User: The target is a Streptococcus acetyltransferase of the GNAT family. Where does my nanobody sit on it?

Target: MAITGIEQADILEIDKQVRLRRYDGQHDFSFEWHQDLELVWLIDGDQERYSLDLLNRMYDYLSKNGECYFIEIFEDNQFIPIGDVTLFADDFAIAIGDKRYWKKGIGTKVLQRMIERAREVGLEEIPVEEIYDWNTGPRKLFEKCGFEAVEKTKKGWSYKMIL

Starting nanobody: QVQLVESGGGLVQAGGSLRLSCAASGSIFFILRAGWYRQAPGKERELVAAISNDGSTNYADSVKGRFTISRDNAKNTVYLQMNSLKPEDTAVYYCNFKVFETFKRGGNKEDYWGKGTPVTVSS

Backbone model:
């Protein structure tokens, strides 16, 4: 769903191995990611496994209020989903659910492509509502890509990047 | 503003049953986790029963097999069925909801507490 009246793209190309595919209403494969308490802690700041009801409500929200994409990796002659990324007018979120692909530079590629997408849709900045103090990987990723801390929050800092 | 309202408490004879309800007034997006706590005079508040968003439950040993927690997400209501009540169950019972304030990733979560409903079990 467009956040600026501009239609969301079906595919955002990155390279031969990584692409972003528009959320199409099918997310059952991500249920297992949300059973992992380490992942849930890093993205939600809580240790509560998702029910299917919660999972459905979350993706419904993401797709209605932002540009939601699955992060896909080319493996075994097909693209498989490993995470998601959503651009909102007032926030940005990325989660790599498949731990095999952590610390492989994929987050950087995704964030850089989404910065380009934000420019394409005419945003003047990309805000991030909160990066938790304990979530050092995402903090380093965002800072490396040009995001700067703005103000202290309850559990961390807000960030933004001027485009 | 969200307020939690307990009901169903009162006076009951030992061996009897009560069903407590806890309902939220105001807008709640999603109850992530809910629990019932109790506090007898001069004692610390203790967990009685808890239920997660996936339906899994946890009970204090002293009530296991006698009490059942359940939830109705459509009504934003949580119940505690208390059977085979004993005088030792006499306390003020409090409900607690941990609530998502929004469904976006990393959204804020808040704890709300009810004001309590007294339960007295006479011998």
């Amino acid at each position: 769903m467009a956040i600026t009246g501009i239609e969301q793209a079906d595919i955002l190309e990155i390279d031969k191995q990584v692409r972003l595919r528009r959320y199409d209403g099918q997310h059952d494969f991500s249920f297992e990611w949300h059973q992992d308490l380490e992942l849930v802690w890093l993205i939600d700041g809580d240790q509560e496994r998702y029910s299917l009801d919660l999972l459905n409500r979350m993706y419904d929200y993401l797709s209605k209020n932002g540009e939601c994409y699955f992060i896909e990796i080319f493996e075994d002659n097909q693209f498989i989903p490993i995470g998601d990324v959503t651009l909102f007018a007032d926030d940005f979120a990325i989660a790599i659910g498949d731990k095999r692909y952590w610390k492989k530079g994929i987050g950087t590629k995704v964030l850089q492509r989404m910065i380009e997408r934000a420019r394409e849709v005419g945003l003047e900045e990309i805000p991030v509502e909160e990066i938790y103090d304990w979530n050092t990987g995402p903090r380093k990723l965002f800072e490396k890509c040009g995001f700067e801390a703005v103000e202290k929050t309850k559990k961390g800092w807000s960030y933004k990047m001027i485009l | 503003q969200v307020q939690l309202v307990e009901s169903g408490g009162g006076l009951v004879q030992a061996g009897g049953s009560l069903r407590l309800s806890c309902a939220a007034s105001g807008s709640i997006f999603f109850i992530l986790r809910a629990g019932w706590y109790r506090q007898a005079p001069g004692k610390e508040r203790e967990l009685v029963a808890a239920i997660s968003n996936d339906g899994s439950t946890n009970y204090a040993d002293s009530v296991k097999g006698r009490f059942t927690i359940s939830r109705d997400n459509a009504k934003n209501t949580v119940y505690l069925q208390m059977n085979s009540l004993k005088p030792e169950d006499t306390a003020v019972y409090y409900c607690n909801f941990k609530v998502f304030e929004t469904f976006k990733r990393g959204g804020n979560k808040e704890d709300y507490w009810g004001k309590g409903t007294p339960v007295t079990v006479s011998s």

Advisor: It covers a site of helices, strands and loops, rich in acidic residues, with a hydrophobic patch around target L54 and Y61. The structures and binding effects I describe, however plausible, are computed rather than measured. Numbering is sequential along each chain.

User: Does N53K in CDR2 make binding tighter or looser?

Advisor: Far looser, by prediction. Binder N53 hydrogen-bonds to target E48, S51 and the R49 backbone. Lysine probably cannot reproduce that close network, though no reliable pose emerges to confirm this. The starting design remains the current lead.

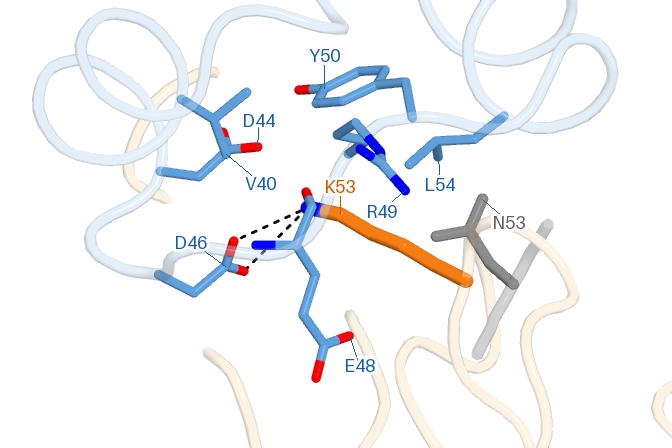
N53K near target E48, R49 and Y50, with the old side chain gray, the new one orange and target residues blue. In every panel, a dashed line is a polar contact in that particular model; a bond that most other predictions lack is treated as absent in the text.

User: True or false: F29L/F30Y/G107R changes binding very little.

Advisor: False; predicted binding improves, making this the current lead. In CDR1, L29 reaches target Y61, while Y30 keeps the packing against target L54 and R57 and hydrogen-bonds to D53. In CDR3, R107 adds a salt bridge to target E129, where glycine has no lasting contact. Any of these may help.

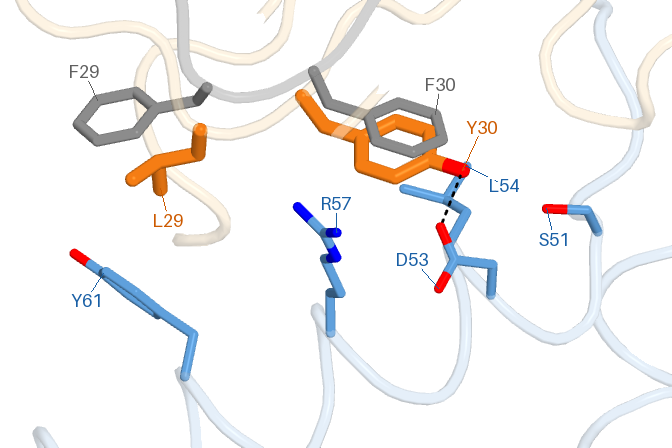
F30Y and F29L beside target D53, L54, R57 and Y61.

User: Where does A34M/K109S land relative to the current lead?

Advisor: Below it, in the predictions. Binder position 34 makes no stable target contact either way, while S109 trades lysine's salt bridge with target D44 for a hydrogen bond to D46. This design alone cannot separate their effects.

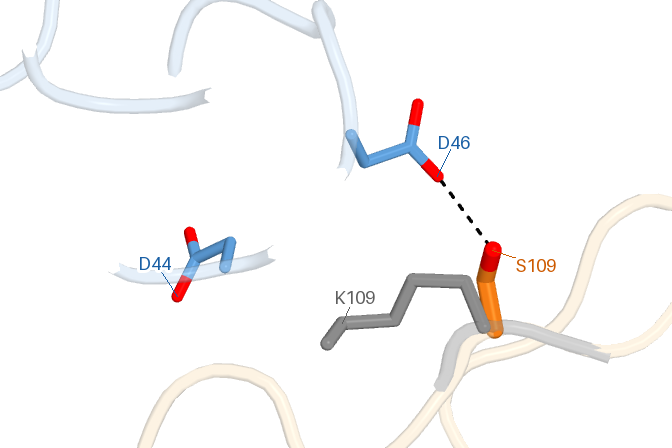
K109S beside target D44 and D46.

User: Is complex formation favoured or disfavoured by N53Q/K109S?

Advisor: Strongly disfavoured, as modelled. Binder Q53 still bonds to the target's R49 backbone but loses the hydrogen bonds to E48 and S51, and S109 lets go of target D44. Glutamine's extra carbon may misplace its amide.

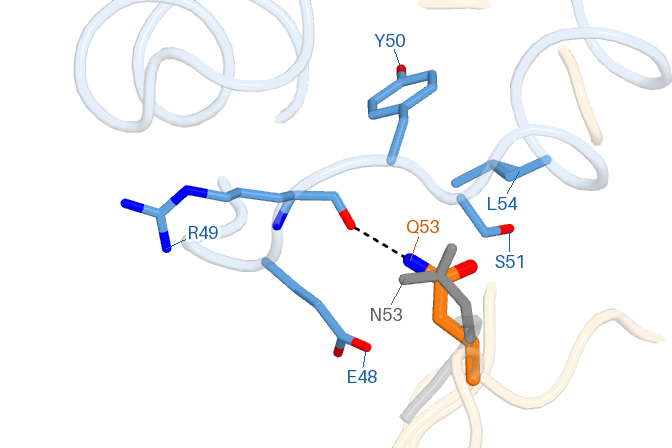
N53Q among target E48, R49, S51 and L54.

User: Does A34M alone bind more tightly or more loosely?

Advisor: More loosely, by prediction. Neither side chain holds onto the target, yet binder Y30 and N73 lose contacts with target D53. The bulkier methionine may shift neighbouring loops.

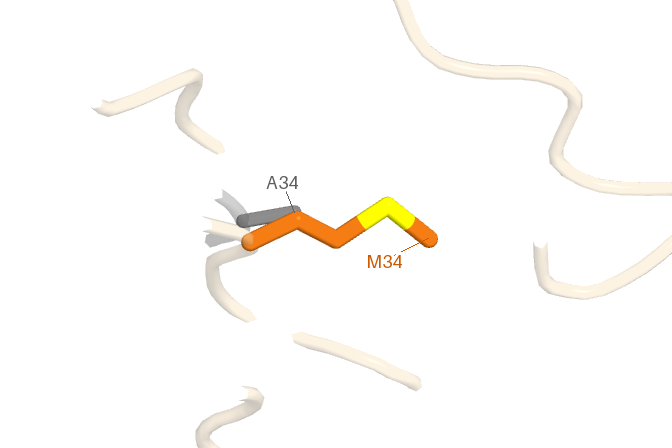
A34M, with no target residue close enough to draw.

User: True or false: L32P/S52T makes little difference.

Advisor: False; computed binding deteriorates sharply. Binder L32 rests against target D46 and E48, whereas neither new residue keeps a contact. Binder R33 also loses its salt bridges to those acids. Proline may distort CDR1, though threonine could contribute.

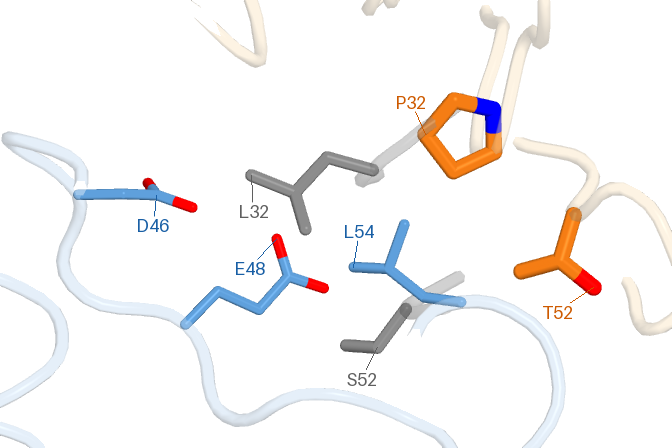
L32P and S52T near target D46, E48 and L54.

User: Where does N53E/R105I land?

Advisor: Far below the current lead in predicted binding, without a dependable pose. Binder R105 lies against target I43, M58, A93 and A95 and pairs with D84, a salt bridge isoleucine cannot make. Glutamate would also bring negative charge near target E48. Either could be costly.

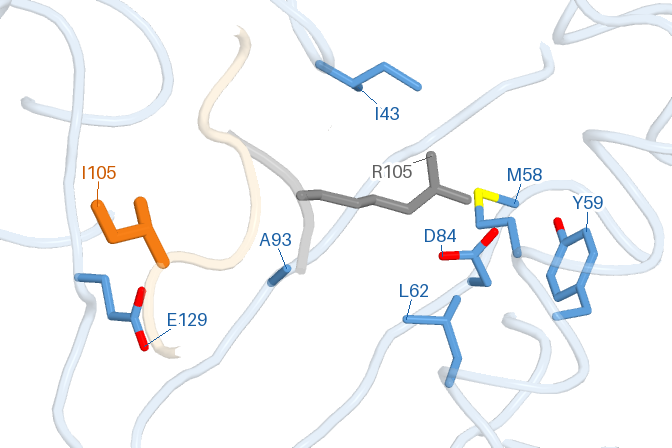
R105I laid onto the earlier pose, among target I43, M58, D84 and A93.

User: Does F100L favour or disfavour the complex?

Advisor: It favours it, as modelled, and joins the current lead. Binder F100 touches target D44 and L54, whereas leucine only grazes L54. Elsewhere, binder K104 gains a salt bridge to target D91, and binder G106 a backbone hydrogen bond to target D44. A smaller side chain may let CDR3 settle better, although some CDR1 contacts disappear.

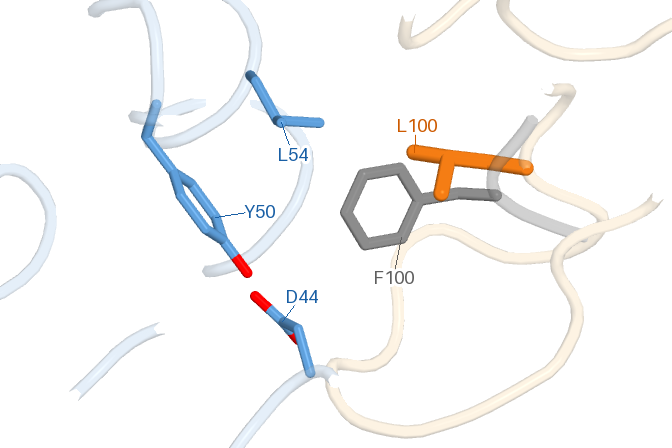
F100L near target D44, Y50 and L54.

User: Is binding tighter or looser with D54N/R105T?

Advisor: Looser, by prediction. Binder position 54 stays against target S51. T105, however, gives up arginine's contacts with target H34, I43 and D84 and sits by D91, A93 and V128. Threonine seems a short, uncharged substitute, but its effect is not isolated.

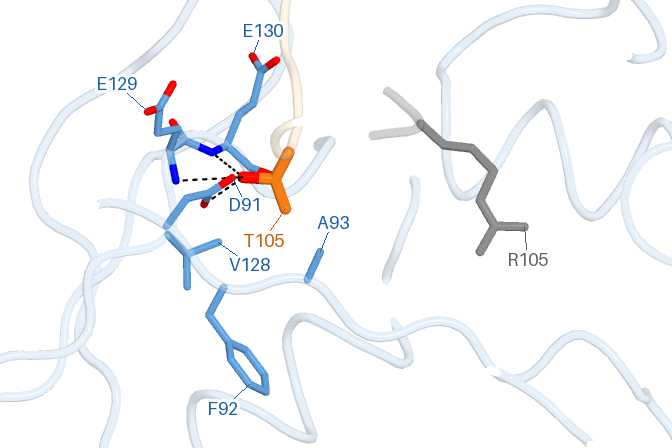
R105T near target D91, A93 and V128, with the old binder laid onto the new pose.

User: True or false: Y30F/F103D/R107E leaves binding much the same.

Advisor: False; predicted binding falls steeply, and the pose is uncertain. Binder F103 covers target L54, R57 and Y61, a job ill suited to aspartate. Added negative charge probably also repels this acidic site. The effect of losing the binder's Y30 hydroxyl is unclear.

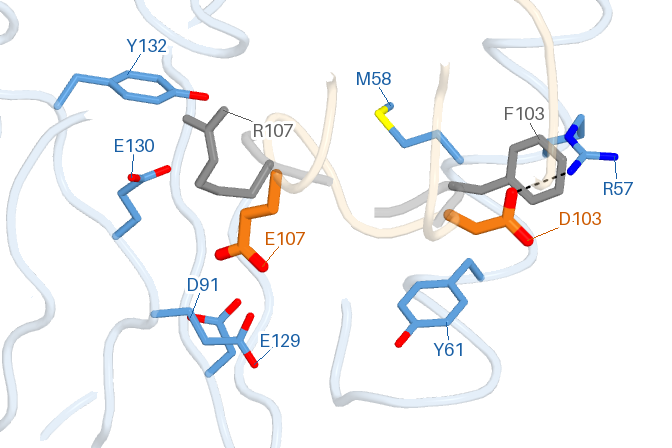
R107E and F103D near target R57, Y61, E129 and Y132.

User: Where does T102D/K109S stand against the current lead?

Advisor: Above it, as computed, so both edits carry forward. Binder T102 skims target Y61 and binder K109 pairs with target D46, yet neither replacement holds a contact. Those changes do not explain the gain. It may be indirect, since binder R105 adds contacts with target H34, Y59 and A95.

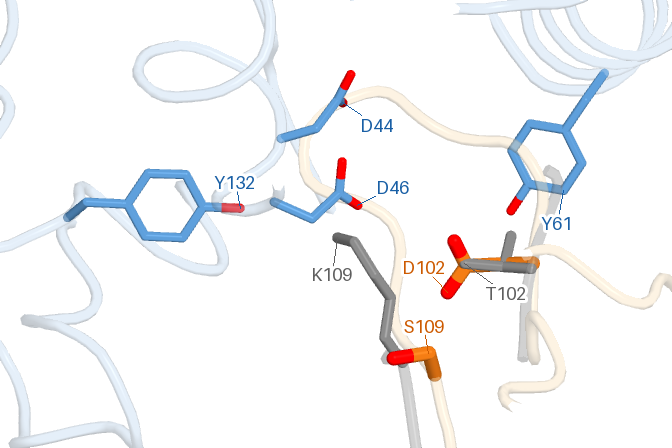
K109S and T102D near target D44, D46 and Y61.

User: Is complex formation favoured by Y30N?

Advisor: It is predicted to be strongly disfavoured. Binder Y30 lies across target L54 and R57 and now hydrogen-bonds to S51. Asparagine offers only a hydrogen bond to R57, suggesting that the ring's broad surface matters.

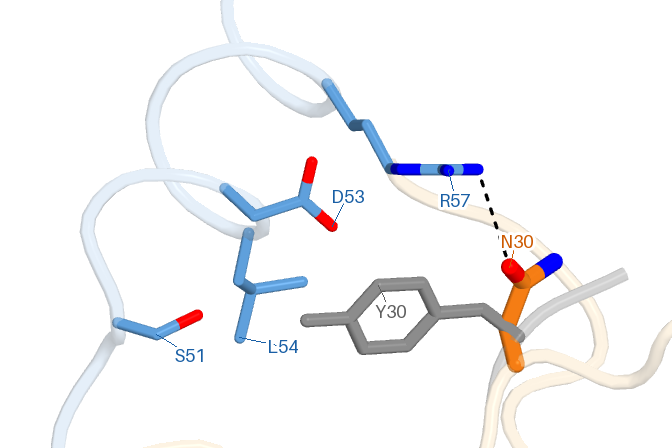
Y30N beside target S51, L54 and R57.

User: Does Y30F/L32D/K104M tighten or loosen binding?

Advisor: It loosens modelled binding greatly. Binder F30 keeps its packing but cannot hydrogen-bond to target S51. D32 puts an acid beside target D46 and E48, and M104 stays on target Y61 while forfeiting salt bridges to D91 and E129. Poorer charge matching is a plausible cause.

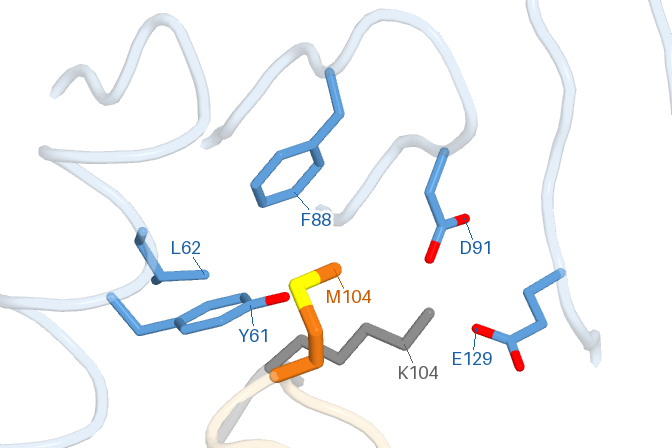
K104M among target Y61, F88, D91 and E129.

User: True or false: D54V hardly affects binding.

Advisor: False; predicted binding weakens. Both side chains rest on target S51, and contacts elsewhere come and go, leaving no clear explanation.

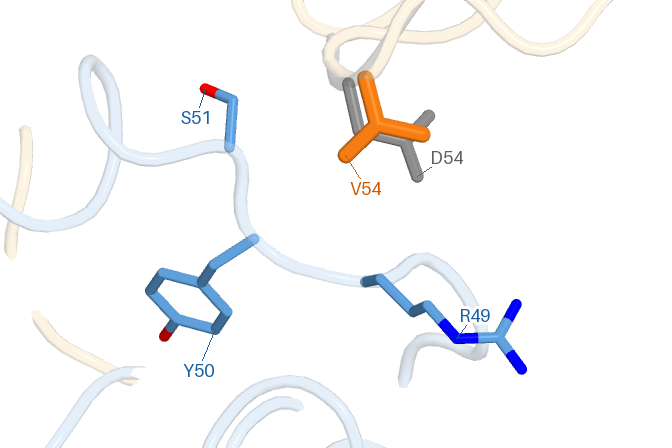
D54V beside target R49, Y50 and S51.

User: Where does R33V/N53S/R107G land?

Advisor: Far below the current lead, by prediction. Binder V33 loses the salt bridge to target E48, and S53 merely brushes target S51. G107 makes backbone hydrogen bonds but lacks arginine's salt bridges, now to target D44 and D46. These losses cannot be weighed separately.

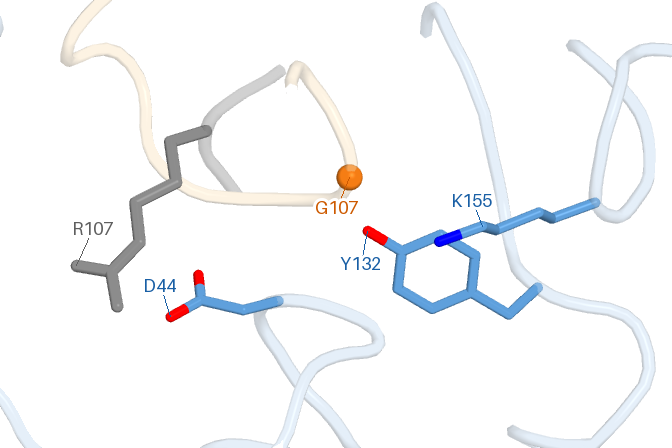
R107G near target D44 and Y132, with the old binder laid onto the new pose.

User: Is the complex favoured or disfavoured by L29M/Y30I?

Advisor: Disfavoured, as computed. Binder M29 adds only a glancing contact with target R57. I30 keeps target L54 but loses tyrosine's contacts with R57 and S51, so a branched aliphatic side chain seems to replace the ring only partly.

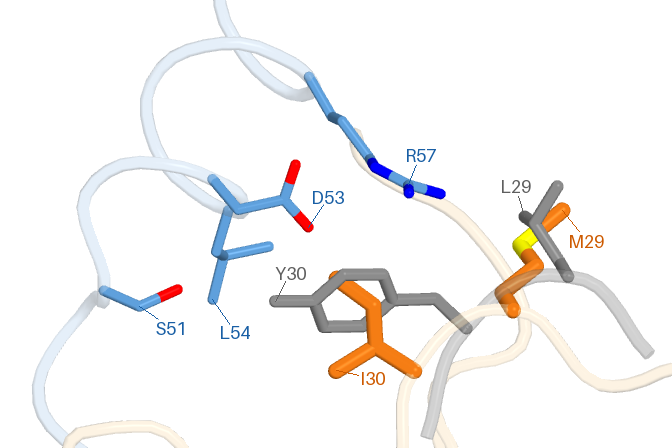
Y30I and L29M beside target S51, L54 and R57.

User: Does L32D/G106A bind more tightly or more loosely?

Advisor: More loosely, in the predictions. Binder D32 replaces packing on target E48 with like charge near D46. A106 loses glycine's backbone hydrogen bonds to target I43 and D44, perhaps because its methyl prevents a close approach. Both could hurt.

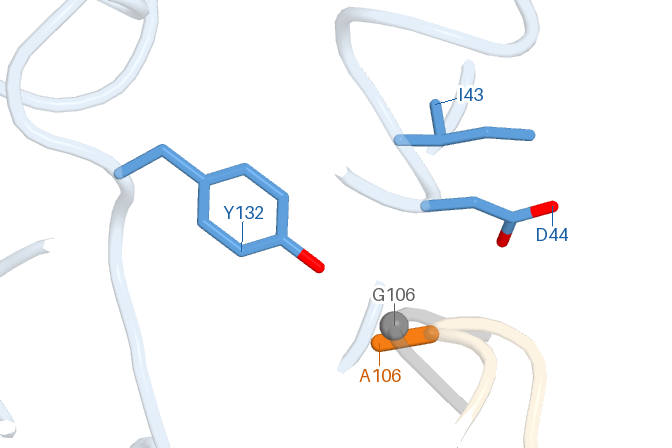
G106A beside target I43, D44 and Y132.

User: True or false: D54G/L100N/F103V changes little.

Advisor: False; predicted binding drops sharply, with no trustworthy pose. Valine probably cannot span target L54, R57 and Y61 as binder F103 does. Glycine also removes a side chain touching target S51, and asparagine adds polarity near L54, so the cause is unresolved.

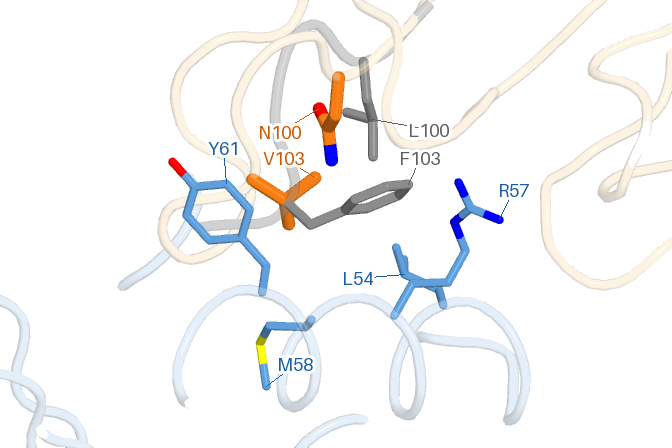
F103V and L100N near target L54, R57 and Y61.

User: Which design is best overall, and what does this target want?

Advisor: The best carries F29L/F30Y/F100L/T102D/G107R/K109S. It has a confidently modelled interface and is predicted to bind far better than the start.

Final nanobody: QVQLVESGGGLVQAGGSLRLSCAASGSILYILRAGWYRQAPGKERELVAAISNDGSTNYADSVKGRFTISRDNAKNTVYLQMNSLKPEDTAVYYCNFKVLEDFKRGRNSEDYWGKGTPVTVSS

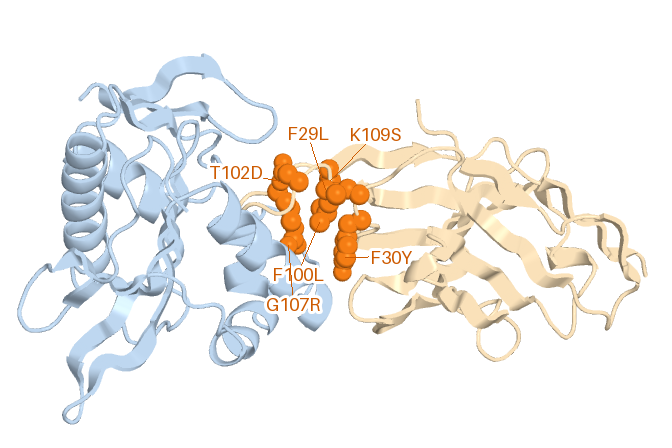
The final complex, with the target pale blue, the binder pale orange and changed side chains as orange spheres.

The predictions favour a positively charged CDR3 tip: K104 facing target D91 and E129, R105 reaching past target I43 and M58 to D84, and R107 beside target D44 and D46. Within it, glycine at 106 appears to let the backbone bond directly to the target.

They also favour aromatic rings at binder positions 30 and 103 over target L54 and R57, asparagine at 53 for hydrogen bonds around target S51, and leucine and arginine at 32 and 33 against target E48. Leucine is preferred to phenylalanine at binder position 100. Several of these preferences rest on combined edits and remain inferences.

They argue against acids facing the target's acids, smaller replacements for binder Y30, F103 or R105, longer side chains at 53, proline at 32, methionine at 34 and valine at 54.